Target, a DUF2344 domain-containing protein from unclassified Candidatus Omnitrophota (possibly a single domain of it): MNDIKFPLKVRFYKGNDMRYFSALDLVRVFERALRRTSLPLYFTKGFSPRVKMSFSRALKLGVEGEIEVTFYFTREISADELKGKLSSQLPDGLIMAD

Starting design, a 93-residue minibinder: NKEKKFANILDDLLDYAAEYLGIPVYFYDPEDYEDQYELLGIIKKNKKARKIFKKFAKKEYGKELSKLGIDVDEDDDEEFLKNILNKIKKLMQ

The site includes a lysine-rich face (target Lys5, Lys52 and the loop from Tyr42 to Ser48), met by the binder's first helix. A binder loop lies against the target's helical Ala23, Leu24 and Val27 and the strand from Met53 to Phe55, with target Arg57 and Tyr72 nearby.

All structures and effects on binding described here come from computation, not experiment. Each mutant carries substitutions in the binder and is compared with the template, the best design so far.

Problem. What follows from Glu19→Asn + Tyr61→Glu, in the first and third helices?

Solution. The predicted effect is neutral, and the template stays. Glu19 packs against target Gly46 and Phe47 and hydrogen-bonds to the backbone of Phe47 and Ser48, whereas the shorter Asn only grazes target Thr44 and Lys45. Glu61, like Tyr, rests on target Asn2. The lost bonds seem dispensable, unless Glu61 compensates.

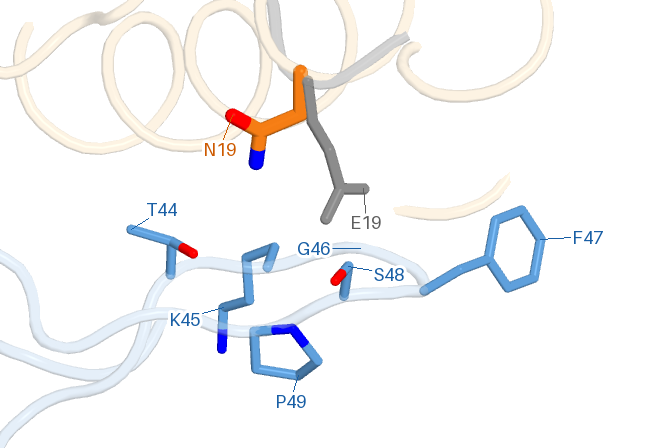
Glu19→Asn beside target Thr44 to Pro49, with the old side chain gray, the new one orange and target residues blue. Each close-up shows one of several predicted models, with close polar atoms joined by dashes; only those that persist from model to model count as bonds in the text.

Problem. How does Tyr16→Glu, in the first helix, fare?

Solution. Its predicted effect is negative. The Tyr ring lies against target Lys45 and Gly46, while the mutant cannot be placed reliably. A carboxylate might seem a natural partner for lysine, but this spot may tolerate charge poorly.

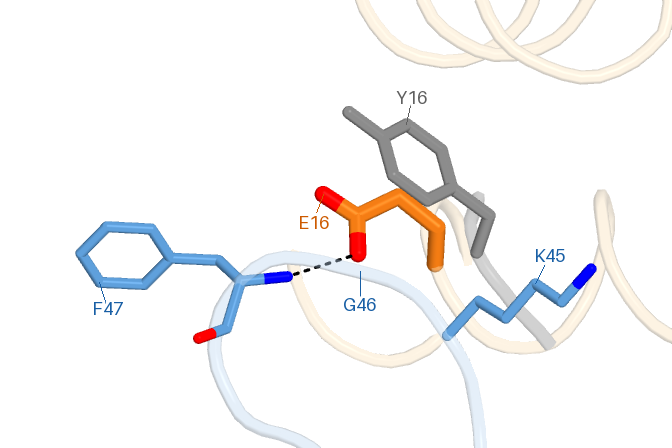
Tyr16→Glu with target Lys45, Gly46 and Phe47.

Problem. What comes of Phe27→Trp + Glu64→Ala, in the loop and third helix?

Solution. Predicted binding is essentially unchanged, so neither is kept. Phe27 packs against target Ala23, Leu24 and Phe55. The larger Trp trades Leu24 for Leu59 and Lys60, adding a backbone hydrogen bond with Lys60. Binder Asp32 and Asp35 gain salt bridges to target Arg57 and Lys60, respectively, while Ala64 loses Glu's hydrogen bond to target Asn2. Gains and losses may cancel.

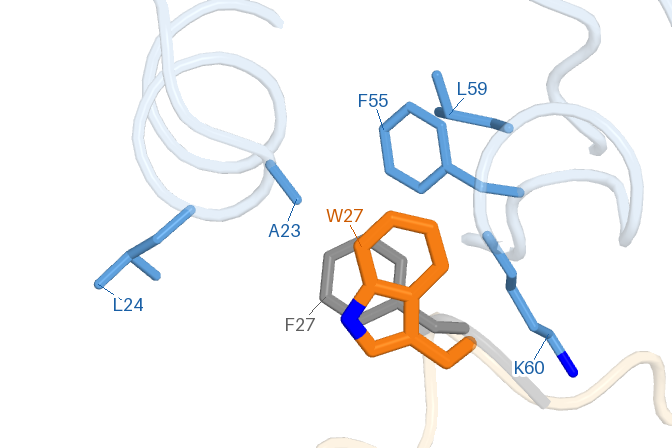
Phe27→Trp among target Ala23, Leu24, Phe55, Leu59 and Lys60.

Problem. What does the charge reversal Glu19→Lys do?

Solution. The effect is predicted to be negative. Glu's hold on the target backbone at Phe47 and Ser48 gives way to an uncertain binding arrangement. Since the Asn mutant tolerates losing those bonds, the likelier trouble is positive charge near a lysine-rich face.

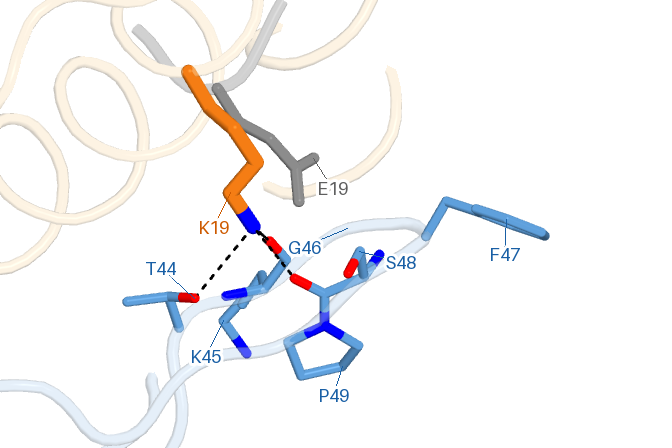
Glu19→Lys beside the target loop from Thr44 to Pro49.

Problem. How does Asp11→Asn + Phe27→Ile compare with the template?

Solution. The pair has a negative predicted effect. Asp11, in the first helix, forms salt bridges with target Lys5 and Lys52. Asn removes that charge, and Ile replaces the flat ring on target Ala23, Leu24 and Phe55 with a branched chain. No dependable complex emerges, and the blame cannot be divided.

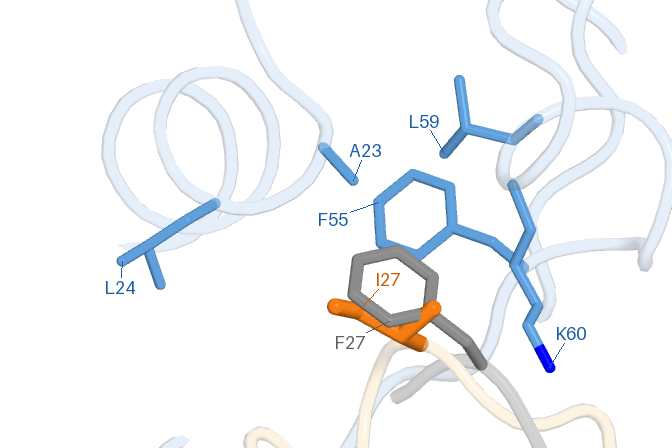
Phe27→Ile with target Ala23, Leu24 and Phe55.

Problem. What happens with Glu19→Val + Phe27→Met?

Solution. Here the predicted effect is strongly negative. Val has no side-chain group to hydrogen-bond with the target loop and suits helices poorly, while Met offers the hydrophobic patch a flexible chain instead of a ring. Either could matter, and the mutant's position on the target is unresolved.

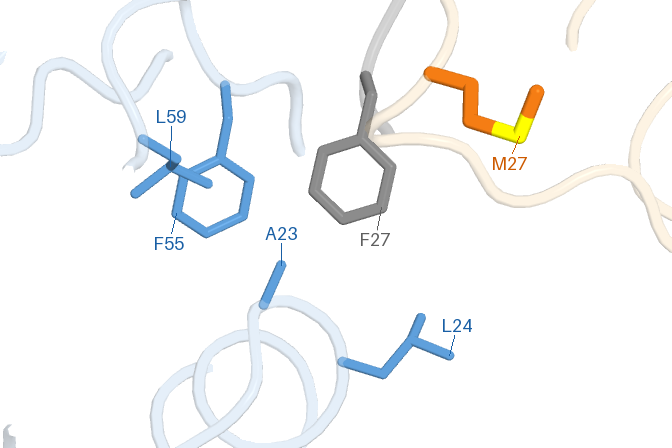
Phe27→Met, laid onto the template's pose, near target Ala23, Leu24, Phe55 and Leu59.

Problem. What is the result of Asp11→Glu + Tyr16→His?

Solution. A negative effect is predicted. Glu keeps the charge facing target Lys5 and Lys52 but lengthens its reach, and His brings a smaller, more polar ring to target Lys45 and Gly46. The modelled complex is too uncertain to show which substitution disturbs it.

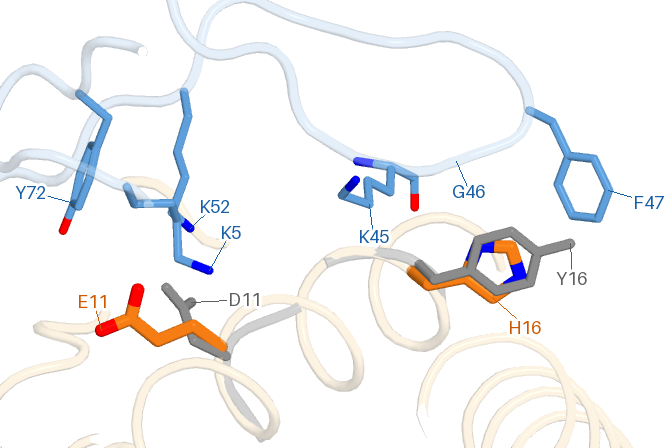
Tyr16→His and Asp11→Glu with target Lys5, Lys45, Gly46 and Lys52.

Problem. What about Asn8→Phe, early in the first helix?

Solution. The predicted effect is negative. Asn8 hydrogen-bonds to target Lys5, which a Phe side chain cannot do, and the mutant finds no well-defined placement. A bulky nonpolar ring probably suits this polar spot poorly.

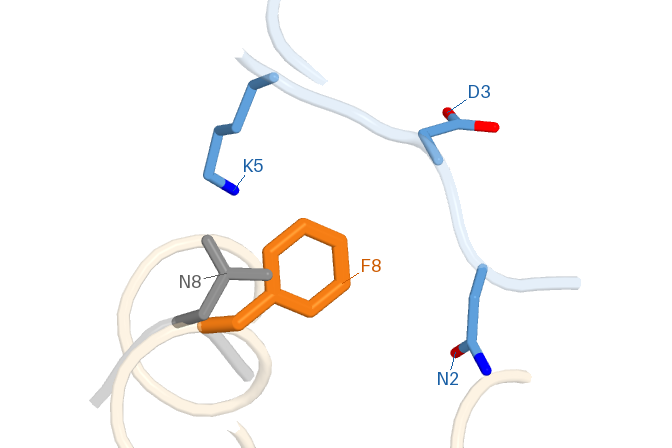
Asn8→Phe near target Asn2, Asp3 and Lys5.

Problem. How does Tyr16→Thr perform?

Solution. It is predicted to be about neutral and is not adopted. Thr only brushes target Lys45 and Gly46, where Tyr packs. The ring therefore seems optional, suggesting that Glu's earlier cost involves more than lost packing.

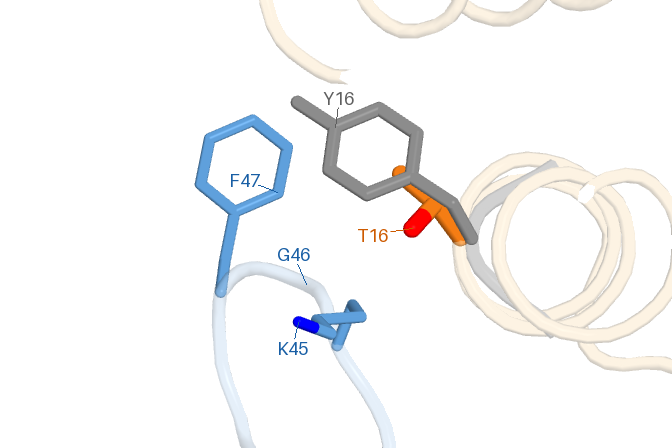
Tyr16→Thr with target Lys45, Gly46 and Phe47.

Problem. What does Asp11→Ser do?

Solution. The predicted effect is positive, and this mutant becomes the template. Asp's salt bridges to target Lys5 and Lys52 give way to a hydrogen bond with Lys52. Contacts alone do not explain the gain, though a small neutral residue may ease charge crowding with binder Asp12 and Asp15.

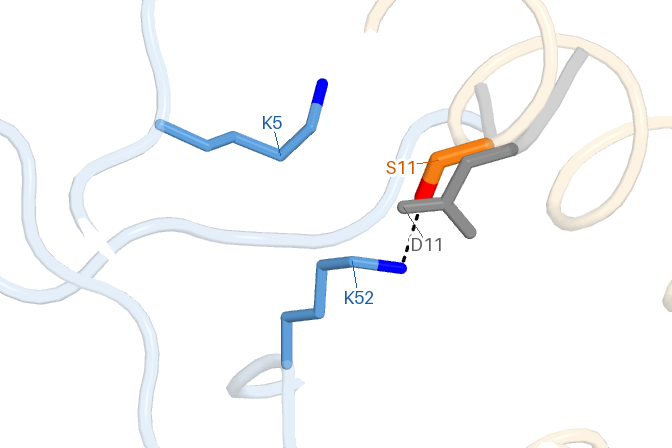
Asp11→Ser with target Lys5 and Lys52.

Problem. What follows from Lys5→Leu + Pro30→Gly, in the binder's first helix and loop?

Solution. The predicted effect is strongly positive, and both are carried forward. Binder Lys5 has no steady contact, and Leu just reaches target Asn2. Pro30 skims target Ser54 and Tyr72, whereas Gly makes a backbone hydrogen bond to Ser54, replacing one from binder Tyr28. Binder Asp29 now packs against target Ser56, and Glu31 packs and hydrogen-bonds with target Tyr72. Glycine's flexibility and free backbone NH plausibly let the loop settle, but neither substitution is tested alone.

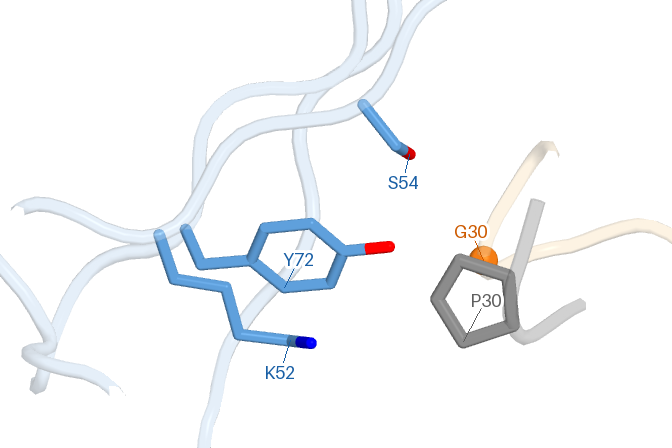
Pro30→Gly with target Lys52, Ser54 and Tyr72.

Problem. How does Ser11→Asp + Phe27→Arg fare?

Solution. Its predicted effect is negative. Asp11 restores the salt bridges to target Lys5 and Lys52, but Arg27 only skirts target Ala23, Phe55 and Arg57, giving up Phe's packing on Ala23 and Leu24. Binder Tyr26, Asp29 and Gly30 lose contacts with target Met53, Ser56 and Ser54, respectively. Charge on a hydrophobic patch may unseat the loop, although undoing the favorable Ser11 could also contribute.

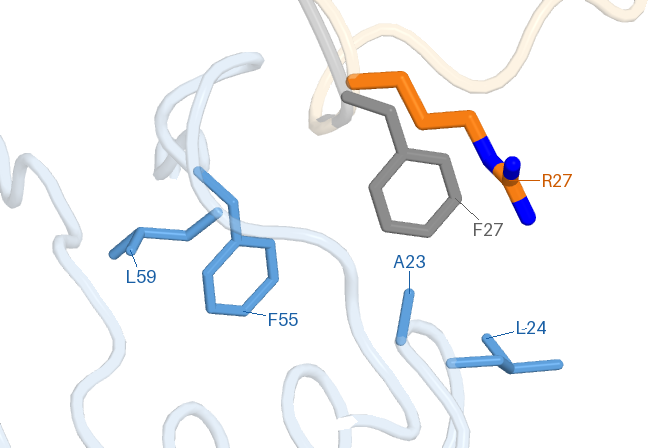
Phe27→Arg among target Ala23, Leu24, Phe55 and Leu59.

Problem. What comes of Asp32→Asn in the loop?

Solution. The effect is computed to be negative. Neither residue contacts the target steadily, and binder Phe27 even gains packing against target Lys60. Contacts do not account for the loss; weaker long-range attraction to this basic surface is one possibility.

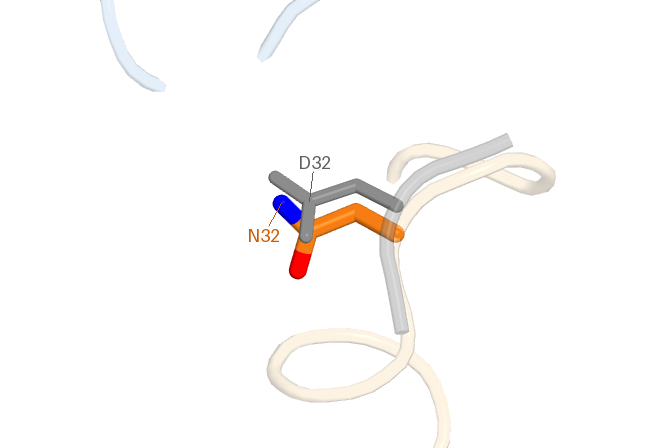
Asp32→Asn, with no target residue close enough to draw.

Problem. What does Phe56→Tyr, in the third helix, do?

Solution. A strongly negative effect is predicted. Phe56 packs against target Lys45, and with just a hydroxyl added the complex becomes ill-defined. There may be no room or bonding partner for that group, either at the interface or between the binder's helices.

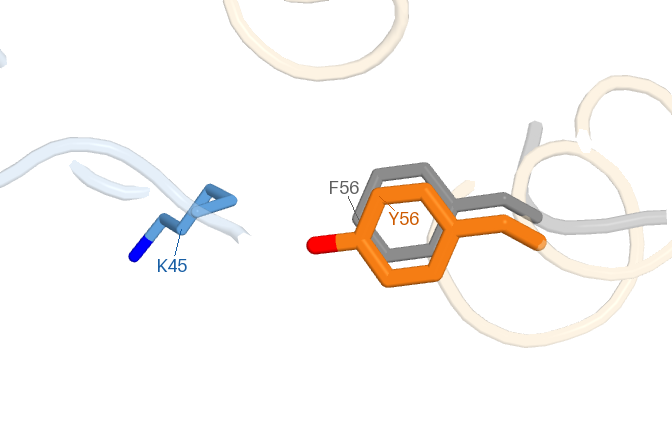
Phe56→Tyr beside target Lys45.

Problem. How does the loop substitution Glu31→Tyr compare?

Solution. The predicted effect is negative. Tyr retains Glu's packing against target Pro7 and Tyr72 but loses the hydrogen bond to Tyr72. Binder Asp29, Gly30 and Tyr61 also let go of target Ser56, Ser54 and Asn2, respectively. The carboxylate apparently helps hold the loop in place.

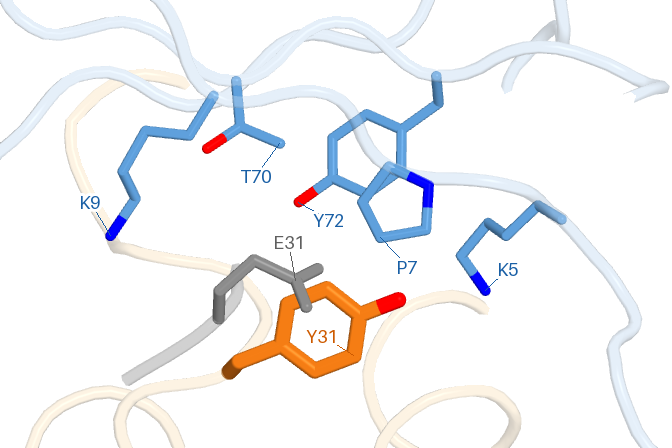
Glu31→Tyr with target Pro7, Lys9, Thr70 and Tyr72.

Problem. What happens with Lys4→Asp + Val25→Thr, in the first helix and loop?

Solution. The pair has a positive predicted effect and enters the template. Neither Lys nor Asp at position 4 contacts the target steadily. Thr25 lightly touches target Ser54, where Val has no lasting contact, and binder Asn8 gains a hydrogen bond to the backbone of target Lys5. Added negative charge may suit the basic target, but the two contributions cannot be separated.

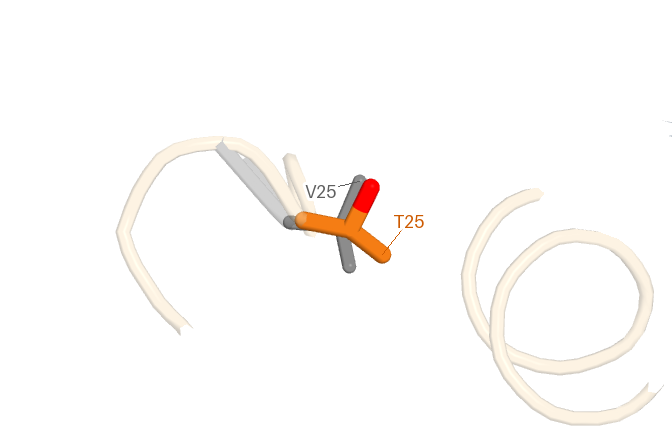
Val25→Thr, with no target residue near enough to be shown.

The best design overall carries Lys4→Asp + Lys5→Leu + Asp11→Ser + Val25→Thr + Pro30→Gly. It is predicted to bind far better than the start, with a confidently modelled interface.

Final design: NKEDLFANILSDLLDYAAEYLGIPTYFYDGEDYEDQYELLGIIKKNKKARKIFKKFAKKEYGKELSKLGIDVDEDDDEEFLKNILNKIKKLMQ

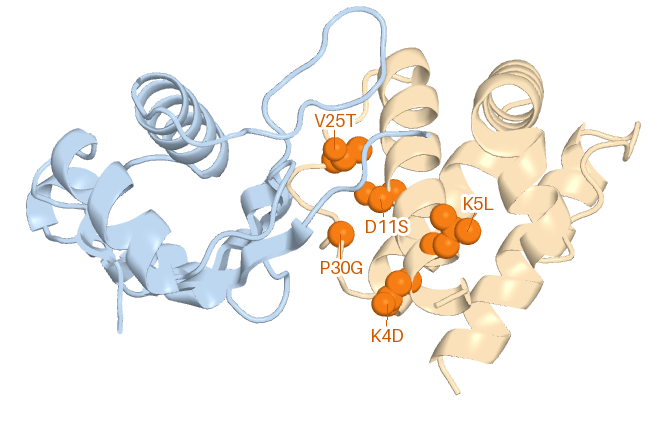
The final complex, with the target pale blue, the binder pale orange and side chains that differ from the start as orange spheres.

Along the binder's first helix, the predictions favor polar and acidic partners for the target's lysines: Asn8 and Asp12 at target Lys5, Asp15 at Lys52, and a small Ser at position 11. Binder Tyr16 and Glu19 cover the target loop from Lys45 to Ser48, though mutants with Thr16 or Asn19 hold level. In the third helix, Phe is favored at 56, against target Lys45.

In the binder loop, the predictions favor aromatic Tyr26 and Phe27 over the target's patch around Ala23, Leu24, Val27 and Met53, with Tyr26 also pairing backbones with target Phe55. The best design follows these with Gly30, bonded to target Ser54, and acidic residues: Asp29 at target Lys9, Glu31 at Tyr72, Asp32 nearby, and the second helix's Asp35 and Glu38 at Arg57.

The predictions argue against Phe8, Glu16, Lys19, Tyr31, Asn32 and especially Tyr56 in the binder. Nonaromatic residues at 27 also look risky, although they appear only in paired substitutions.